The antibody covers a surface built from a few short strands, their connecting loops and a long helix, with many acidic side chains and some hydrophobic ones among them. This surface belongs to a bacterial target known as the protein encoded in hypervariable junctions of pilus gene clusters. All structures and binding outcomes here are predictions, with no affinity measurements behind them.

Target sequence: MKDVMIYKEYIGSVHYNTEDEIFYGKIEGINDSISYEGSSVSELKSAFEEAVEDYLELCNLNGKEPEKMYKGSFNVRITPELHKQAAQRALIAGKSLNQYVEEAIEKYSAKEQK

Starting Fv: VH: QVQLQESGPGLVKPSETLSLTCTVSGGSISSGFSYSGWIRQPPGKGLEWIGSISRSFETNYNPSLKSRVTISVDTSKNQFSLKMNSMTAADTAVYYCAREERERDKKKAYRYRGSFDYWGQGTLVTVSS VL: QSALTQPPSVSGAPGQRVAISCTGSSANTVLLYLIHWYQQLPRTAPKLLIYGRGKRPSGVPDRFSGSQSGTSASLVITGLQPEDEADYFCQSLYLSNNVTVFGTGTKVTVL

Modelled complex:
């Protein structure tokens, strides 16, 4: 497991440069190139969070939609029996399969909170 | 004070490879605070970015030139280099090496980037048979 | 990537104010970072004049100033002097593909 930071659903990498004695990183999983640095763990974390905020503001000022790591689409592989159940129950409820699955994930995720 | 000096041939034959070197003094090429690049200027024309190498030695190239350009570093000599294949008359230009010297901002933990603070004097490269 | 757009030339008398515009792409898929400015005197290398959010390197007179709003920027020279006659280039970085671009260049003529 790599050491990463998370802020507003952005993931930031953590590295150390020995010549400059500085921590540094970049926002991962997006094409826009956003980097940050700091001379301590506290400074690095602040720099990452500021970099995310500045990125969001720059996107707004440029009229560009901020890139996101999670776009709400992913592939799953489940048993044919579960696929049939989900499809049939969505149909009976008057929902698309996507809507049914989204609600199921939401309900299951709420149950896992303590 | 950072200083840069281009070196290499002033004349290249068509279809051959240009090889230029930039020697850096007054600073370390391997510093995480620096960003080094090559820019060219055809006679009487504007500036065209060729490519750059980042603090982590990641290279980025002008998309129109990317297929024939390589930038590399020799840390033992404190130099970075440009190779450009398949030269044509259209590549006749003054070639500059340039370098970012980032201003350290104590109140912000990240840095502004993308400027070229120091430039070499430039070297004219003519492509002619 | 296309160059940043600048007017080909501007002129002014000594003591006057001139402004040079620099405009990048406004497409909603493009993210243009901070715009920097360079002065190029005849037969010399470019020299950094303005960087970041309008900062001046040491040795650049305060009659040079820069501002930026989104993908558009302006370099202003007040108190125009004969030695200001030069070519001026803006430059920036597209963060979407980490590509550096220069402006088309502006010749400043002092009348």
């Amino acid at each position: 497991m790599k050491d990463v930071m998370i802020y507003k659903e952005y993931i930031g990498s953590v590295h150390y440069n020995t010549e400059d004695e500085i921590f540094y990183g970049k926002i991962e999983g997006i094409n826009d190139s956003i980097s940050y640095e700091g001379s301590s763990v506290s400074e690095l974390k602040s720099a990452f969070e500021e970099a995310v905020e500045d990125y969001l503001e720059l996107c707004n000022l440029n009229g560009k939609e901020p890139e996101k790591m999670y776009k709400g689409s992913f592939n799953v592989r489940i048993t044919p029996e579960l696929h049939k159940q989900a499809a049939q129950r969505a149909l009976i409820a008057g929902k698309s399969l996507n809507q049914y699955v989204e609600e199921a994930i939401e309900k299951y995720s709420a149950k896992e909170q303590k | 004070q950072v200083q840069l000096q281009e070196s290499g041939p002033g004349l290249v034959k068509p279809s051959e490879t240009l090889s230029l070197t930039c020697t850096v003094s007054g600073g370390s090429i391997s510093s995480g605070f620096s960003y080094s690049g090559w820019i060219r200027q055809p006679p009487g024309k504007g500036l065209e970015w060729i490519g750059s190498i980042s603090r982590s030695f990641e290279t980025n190239y002008n998309p129109s030139l990317k297929s024939r350009v390589t930038i590399s570093v020799d840390t033992s000599k404190n130099q970075f280099s440009l190779k450009m294949n398949s030269m044509t008359a259209a590549d006749t230009a003054v070639y500059y090496c340039a370098r970012e010297e980032r201003e350290r901002d104590k109140k912000k933990a990240y840095r502004y980037r993308g400027s070229f603070d120091y430039w070499g004097q430039g070297t004219l490269v003519t492509v002619s048979s | 990537q296309s160059a940043l757009t600048q007017p080909p030339s501007v002129s002014g008398a000594p003591g006057q104010r001139v402004a040079i515009s620099c405009t990048g792409s406004s497409a909603n898929t493009v993210l243009l970072y901070l715009i920097h400015w360079y002065q190029q005197l005849p037969r010399t290398a470019p020299k950094l004049l303005i960087y970041g959010r309008g900062k001046r390197p040491s040795g650049v007179p305060d009659r040079f100033s820069g501002s930026q709003s989104g993908t558009s920027a302006s370099l202003v020279i007040t108190g125009l002097q004969p030695e200001d006659e030069a070519d001026y280039f803006c430059q920036s970085l597209y963060l979407s593909n980490n590509v550096t671009v220069f402006g088309t260049g502006t010749k400043v003529t002092v009348l």

Numbering runs sequentially along each chain, without a standard antibody scheme. Antibody residues are marked heavy or light, and all others belong to the target. Each variant is built on the baseline, meaning the best design so far, and compared with it.

The first variant is heavy S30Y+Y112R. Heavy Ser30, in CDR-H1, hydrogen bonds to the target's Glu19, while heavy Tyr112, in CDR-H3, has no persistent contact. For this pair, the model expects binding to rise, so both mutations enter the baseline.

The new tyrosine only grazes Glu19 and Asp20, and the new arginine has no stable partner. Nearby, heavy Arg111 gains a salt bridge to Glu50 and packs against Glu50 and Ala51, while heavy Lys108 loses its bridge to Asp54. The benefit may come from a resettled CDR-H3 or from extra positive charge near an acidic surface, but this variant cannot separate the mutations.

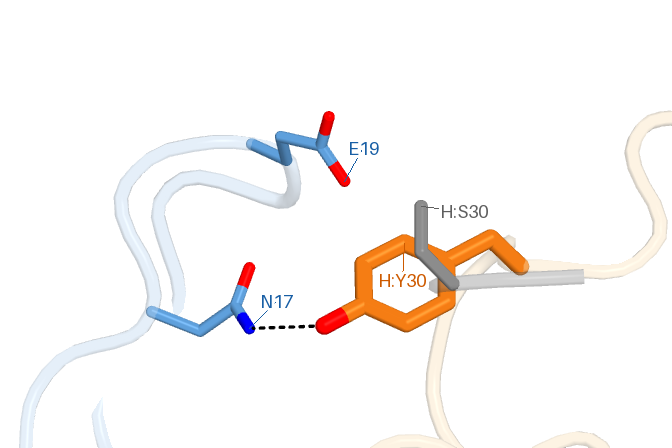
Heavy S30Y beside Asn17 and Glu19, with the old side chain in gray, the new one in orange and target residues in blue. Each close-up shows one of several predicted models, with close polar atoms joined by dashes; the discussion ignores those that don't recur across predictions.

Next is heavy A109V, at a CDR-H3 alanine that rests against Ala47 in the target's helix. The A109V variant is predicted to bind more strongly, and it becomes the baseline.

Valine keeps the Ala47 contact, and its extra methyl groups plausibly fill that spot better. Heavy Phe33 now packs on Ser35, although heavy Arg111 gives up its packing on Glu50 and Ala51, and heavy Asp105 ends up near the like-charged Glu50.

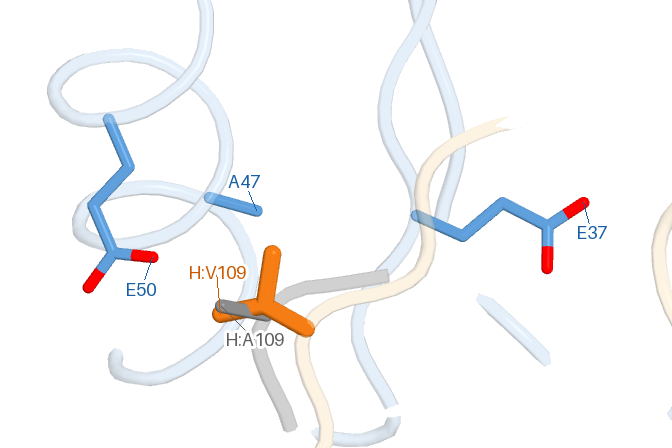
Heavy A109V with the target's Glu37, Ala47 and Glu50.

Heavy K108T+Y110R changes the residues on either side of that valine. Heavy Lys108 lies against Glu43, and heavy Tyr110 against Glu37. This variant is predicted to be a far worse binder than the baseline and is dropped.

The arginine forms salt bridges to Glu50 and Asp54, but the threonine has no lasting contact. Heavy Val109 leaves Ala47, and heavy Gly32 loses its backbone hydrogen bond to Asp20. New salt bridges apparently do not make up for disturbing the loop's fit, though either mutation could be responsible.

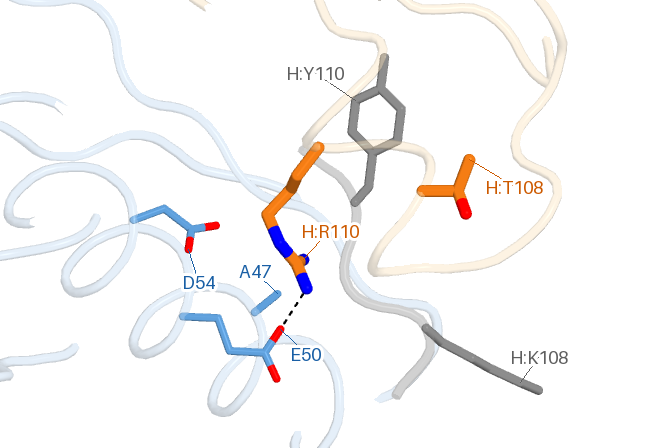
Heavy K108T+Y110R with Ala47, Glu50 and Asp54, the old binder overlaid on the new pose.

In CDR-L3, light N98D replaces an asparagine that hydrogen bonds to the target's Ser33. The model expects binding to fall sharply, so the asparagine stays.

Aspartate is nearly the same shape, yet it hardly reaches Ser33, and heavy Lys108 also loses its packing on Glu43. The likely problem is that the mutation removes a hydrogen bond donor and brings negative charge toward an already acidic target.

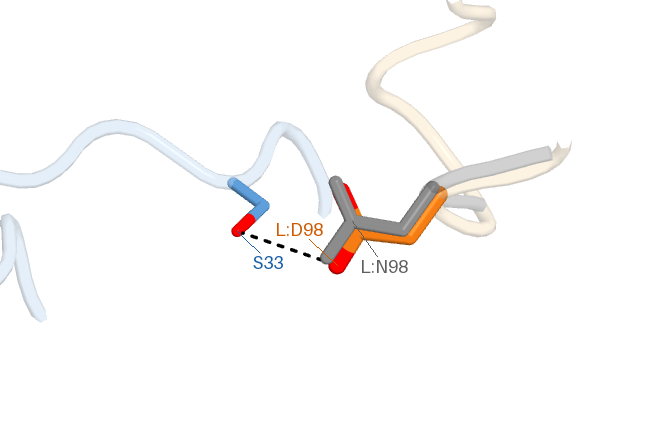
Light N98D beside the target's Ser33.

Light L32F+L95Q alters two leucines that bind through their main chains. Light Leu32, in CDR-L1, makes a backbone hydrogen bond to Asn62, and light Leu95, in CDR-L3, pairs backbone to backbone with Ser33. The variant is expected to bind much less strongly and is set aside.

The model cannot place this antibody on the target with confidence, so there are no new contacts to interpret. A bulkier or more polar side chain might disturb the loop shapes that position those bonds, but that is a guess.

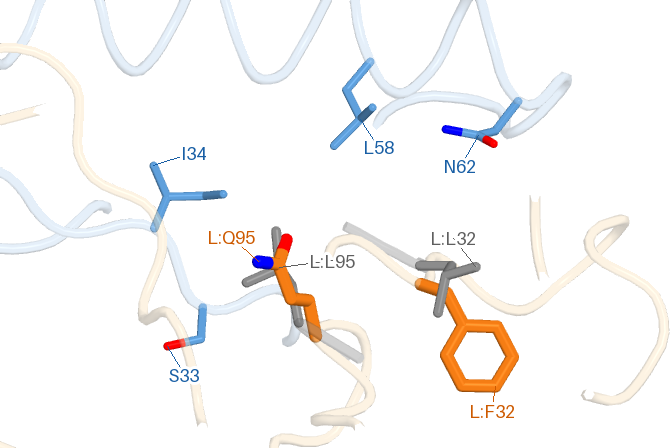
Light L32F+L95Q with the target's Ser33, Ile34, Leu58 and Asn62.

Heavy D105R reverses the charge of the CDR-H3 aspartate sitting close to Glu50. The result is predicted to be a better binder than the baseline and takes its place.

The arginine packs on Glu50 and forms salt bridges to Glu50 and Asp54, which lie one helical turn apart. Heavy Lys106 also gains a hydrogen bond to Ser46, and heavy Lys108 settles against Ser39 with a bond between their backbones. Turning repulsion into attraction is the natural explanation, and the neighboring residues appear to benefit too.

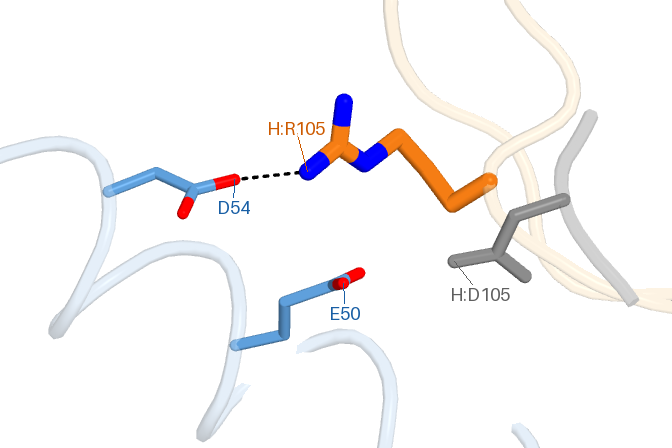
Heavy D105R with the target's Glu50 and Asp54.

Light V30G removes a CDR-L1 side chain that only brushes Lys64. For V30G, the model expects binding to fall, and the valine is retained.

Glycine makes only marginal contact with Asn62 and Lys64. Some contacts appear elsewhere, including a salt bridge from light Arg53 to Glu57, but light Leu31 loses its packing on Lys64 and heavy Arg105 its packing on Glu50. The valine may help hold CDR-L1 in shape, whereas glycine would make the loop more flexible.

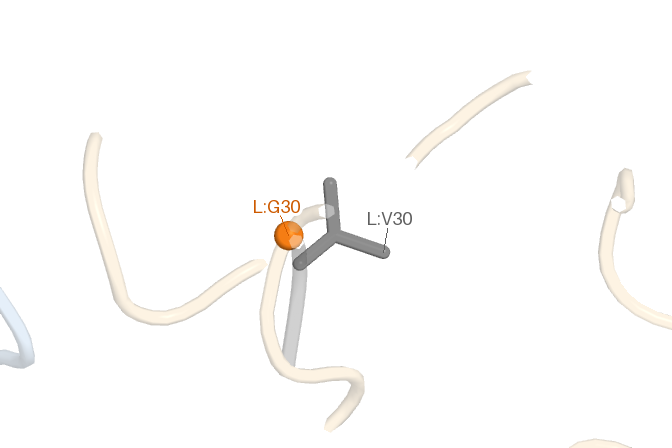
Light V30G, with no target residue near enough to be drawn.

Heavy Y30S restores the original serine in place of the tyrosine, which by now packs on Glu19. The Y30S variant is predicted to bind about as strongly, and the baseline keeps its tyrosine.

Serine just skims Asp20, so the ring's packing seems dispensable. This suggests that heavy Y112R supplied the first variant's gain, although the surrounding design has changed since then.

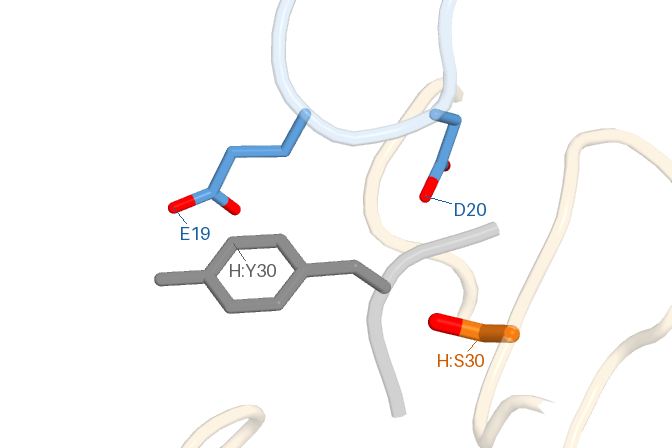
Heavy Y30S beside the target's Glu19 and Asp20.

Now take heavy K108R + light V30G. Heavy Lys108 packs on Ser39 and Glu43 and shares a backbone hydrogen bond with Ser39, while light Val30 lightly touches Lys64. The combination is predicted to be a worse binder than the baseline and is not kept.

Arginine reproduces the lysine's contacts, and glycine again sits loosely by Asn62 and Lys64. Since V30G alone gives a similar predicted decline, arginine may well be tolerated here.

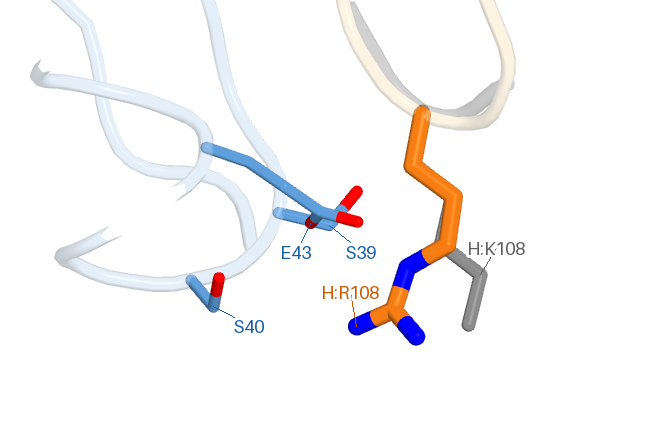
Heavy K108R with the target's Ser39, Ser40 and Glu43.

Heavy R55L changes a CDR-H2 arginine that bridged to Glu37 in the starting design but now packs on Asn17. The model expects binding to hold roughly steady, and the baseline is unchanged.

Leucine packs on Asp20 and makes a backbone hydrogen bond to Asn17. Heavy Ser56 and Phe57 pick up Tyr24, with the phenylalanine also reaching Ser35. Meanwhile, heavy Lys108 loses Ser39 and heavy Tyr110 loses Ile22. The gains and losses seem to cancel, and a charge at this position looks optional.

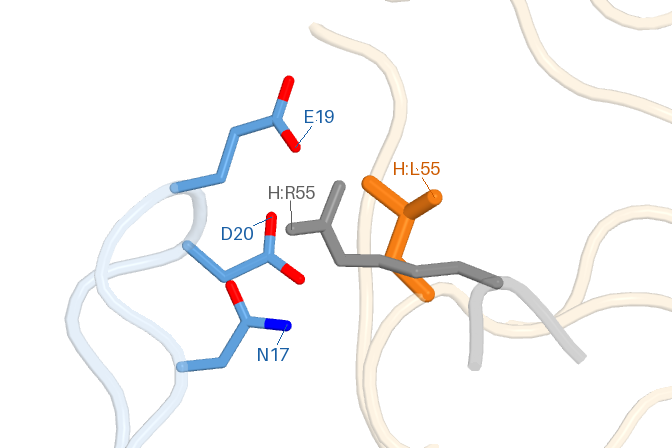
Heavy R55L with the target's Asn17, Glu19 and Asp20.

Heavy R55H + light V30G puts histidine at that same Asn17 contact and again removes the valine near Lys64. This variant is expected to bind less strongly, so neither mutation is carried forward.

Histidine makes only slight contact with Asn17 and Tyr24, and glycine with Asn62 and Lys64. V30G could account for the decline by itself, so there is little evidence against the histidine.

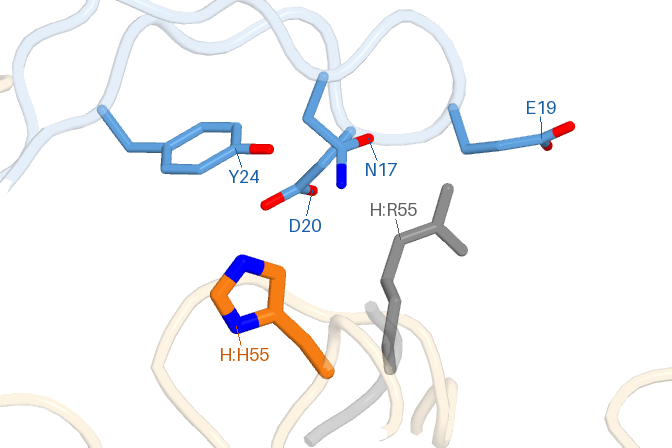
Heavy R55H with the target's Asn17, Glu19, Asp20 and Tyr24.

In heavy R105N + light N28L, the arginine being replaced bridges Glu50 and Asp54, while the CDR-L1 asparagine sits at the fringe of Gly63 and Lys64. The pair is predicted to give a far worse binder than the baseline and is discarded.

Light Leu28 remains at the fringe, but heavy Asn105 finds no regular partner. The contacts from heavy Lys106 to Ser46 and heavy Lys108 to Ser39, which arrived with D105R, disappear too. That points toward the lost arginine, though N28L may contribute.

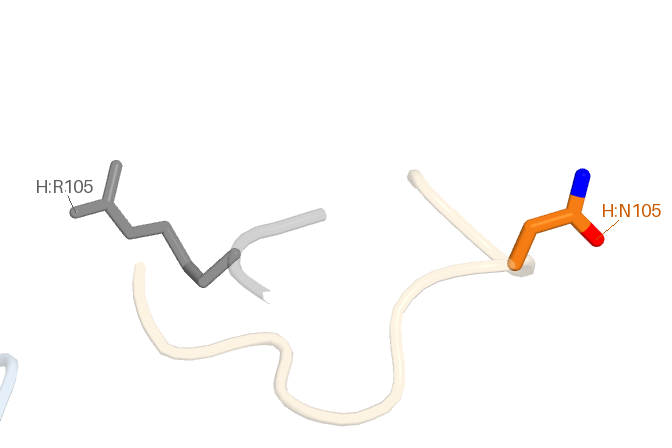
Heavy R105N with the old binder overlaid on the new pose and no target residue close enough to show.

Heavy K108L swaps the lysine lying along Ser39 and Glu43 for a branched hydrophobic residue. For K108L, the model expects binding to fall steeply, so lysine stays.

Leucine still packs on Glu43 but loses both the packing and the backbone bond at Ser39. That loss is unlikely to be the whole story, because R55L sheds the same contacts at no net cost. A long, positive side chain near Glu43 is probably what counts, which also fits the arginine and threonine variants.

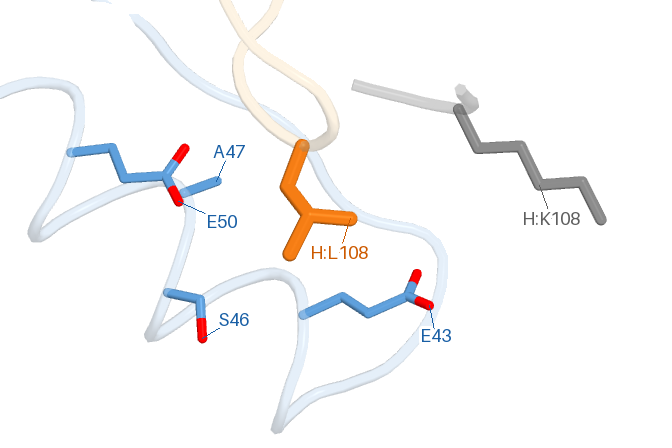
Heavy K108L with Glu43, Ser46, Ala47 and Glu50, the old binder overlaid on the new pose.

Heavy R111I replaces a CDR-H3 arginine that forms salt bridges to Glu50 and Asp54 and packs on Ala51. The R111I variant is predicted to bind less strongly and is not adopted.

Isoleucine preserves the Ala51 packing but cannot make the salt bridges, and heavy Lys106 loses its bond to Ser46. This acidic stretch of helix seems to reward a second arginine even with heavy Arg105 in place.

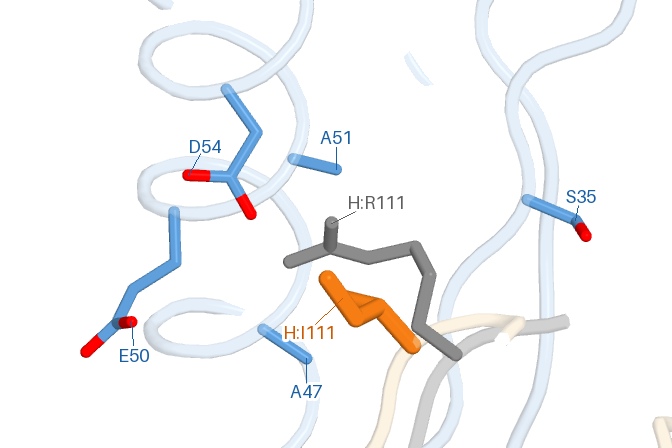
Heavy R111I with the target's Ser35, Ala47, Glu50, Ala51 and Asp54.

Light L32V+Y33R changes the leucine whose backbone bonds to Asn62 and the adjacent tyrosine, which packs on Leu58. The variant is predicted to be a much worse binder than the baseline, and both original residues remain.

Valine loses the hydrogen bond and only grazes Leu58 and Asn62. Arginine still lies against Leu58, but a charged group is presumably a poorer partner for leucine than an aromatic ring. Either change, or both, could explain the result.

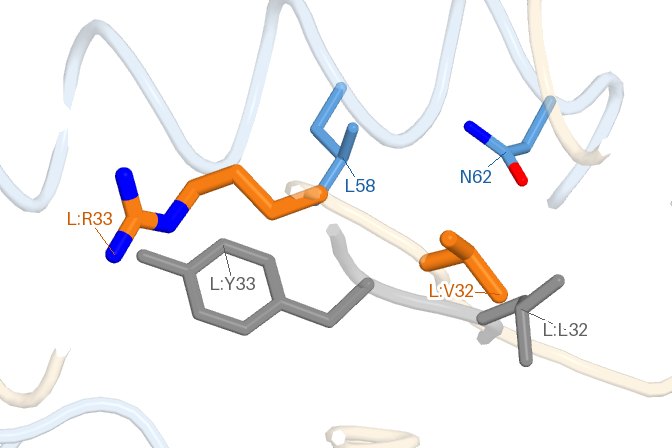
Light L32V+Y33R with the target's Leu58 and Asn62.

Light L31I changes only the branching of a CDR-L1 leucine nestled among Asp32, Tyr55, Leu58, Cys59, Asn62 and Lys64. The model expects binding to fall, and leucine is kept.

Isoleucine holds on to Tyr55, Cys59, Asn62 and Lys64 but loses Asp32 and Leu58. Branching closer to the backbone probably fits this pocket less well, despite the identical size and similar hydrophobicity.

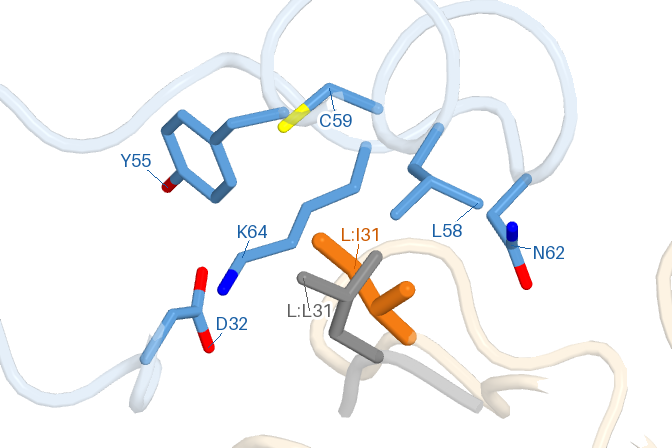
Light L31I among the target's Asp32, Tyr55, Leu58, Cys59, Asn62 and Lys64.

Heavy K106R replaces the CDR-H3 lysine that hydrogen bonds to Ser46. The K106R variant is expected to bind about as strongly, leaving the baseline as it is.

Arginine keeps the Ser46 bond and adds a salt bridge to Glu50, while heavy Arg105 loses its packing on that glutamate. With other arginines already serving Glu50, another one apparently adds little.

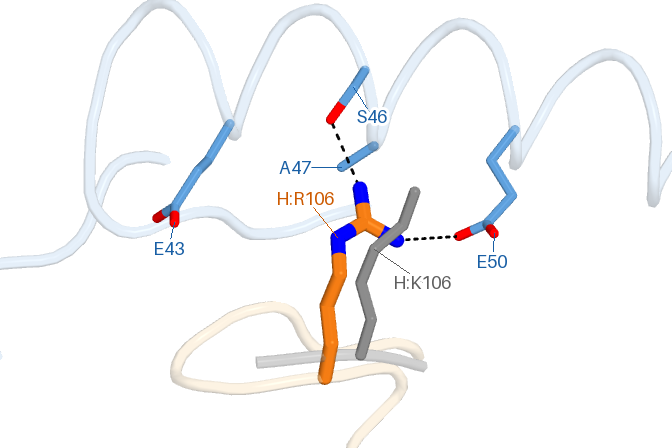
Heavy K106R with the target's Glu43, Ser46, Ala47 and Glu50.

The best design overall is therefore heavy S30Y+D105R+A109V+Y112R with the original light chain. It is predicted to bind far better than the starting Fv, with a confidently modelled interface.

Final Fv: VH: QVQLQESGPGLVKPSETLSLTCTVSGGSIYSGFSYSGWIRQPPGKGLEWIGSISRSFETNYNPSLKSRVTISVDTSKNQFSLKMNSMTAADTAVYYCAREERERRKKKVYRRRGSFDYWGQGTLVTVSS VL: QSALTQPPSVSGAPGQRVAISCTGSSANTVLLYLIHWYQQLPRTAPKLLIYGRGKRPSGVPDRFSGSQSGTSASLVITGLQPEDEADYFCQSLYLSNNVTVFGTGTKVTVL

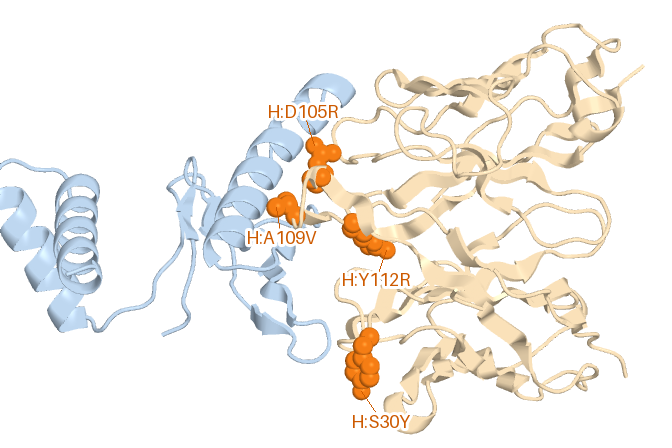
The final complex, with the target in pale blue, the antibody in pale orange and the side chains that differ from the start as orange spheres.

For this target, the predictions favor a positively charged CDR-H3 against the acidic helix. That means arginines at heavy 105 and 111 for Glu50 and Asp54, a long basic side chain at heavy 108 beside Glu43, and lysine or arginine at heavy 106 for Ser46. Valine suits heavy 109, over Ala47, and arginine at heavy 112 may help indirectly. In the final model, heavy Phe33, Arg102 and Tyr110 gather around Glu37, though none is tested alone. Heavy 30 and 55 look more forgiving.

On the light chain, the predictions favor shape: leucine at light 31 in the pocket around Tyr55, Leu58 and Cys59, valine at light 30, and neutral asparagine at light 98. Light Leu32, Tyr33 and Leu95, which meet Asn62, Leu58 and Ser33 respectively, are safest left alone, although the evidence comes only from paired mutations. The things to avoid are acidic residues facing the target, glycine at light 30, hydrophobic replacements for heavy Lys108 or Arg111, and new salt bridges that come at the expense of the existing fit.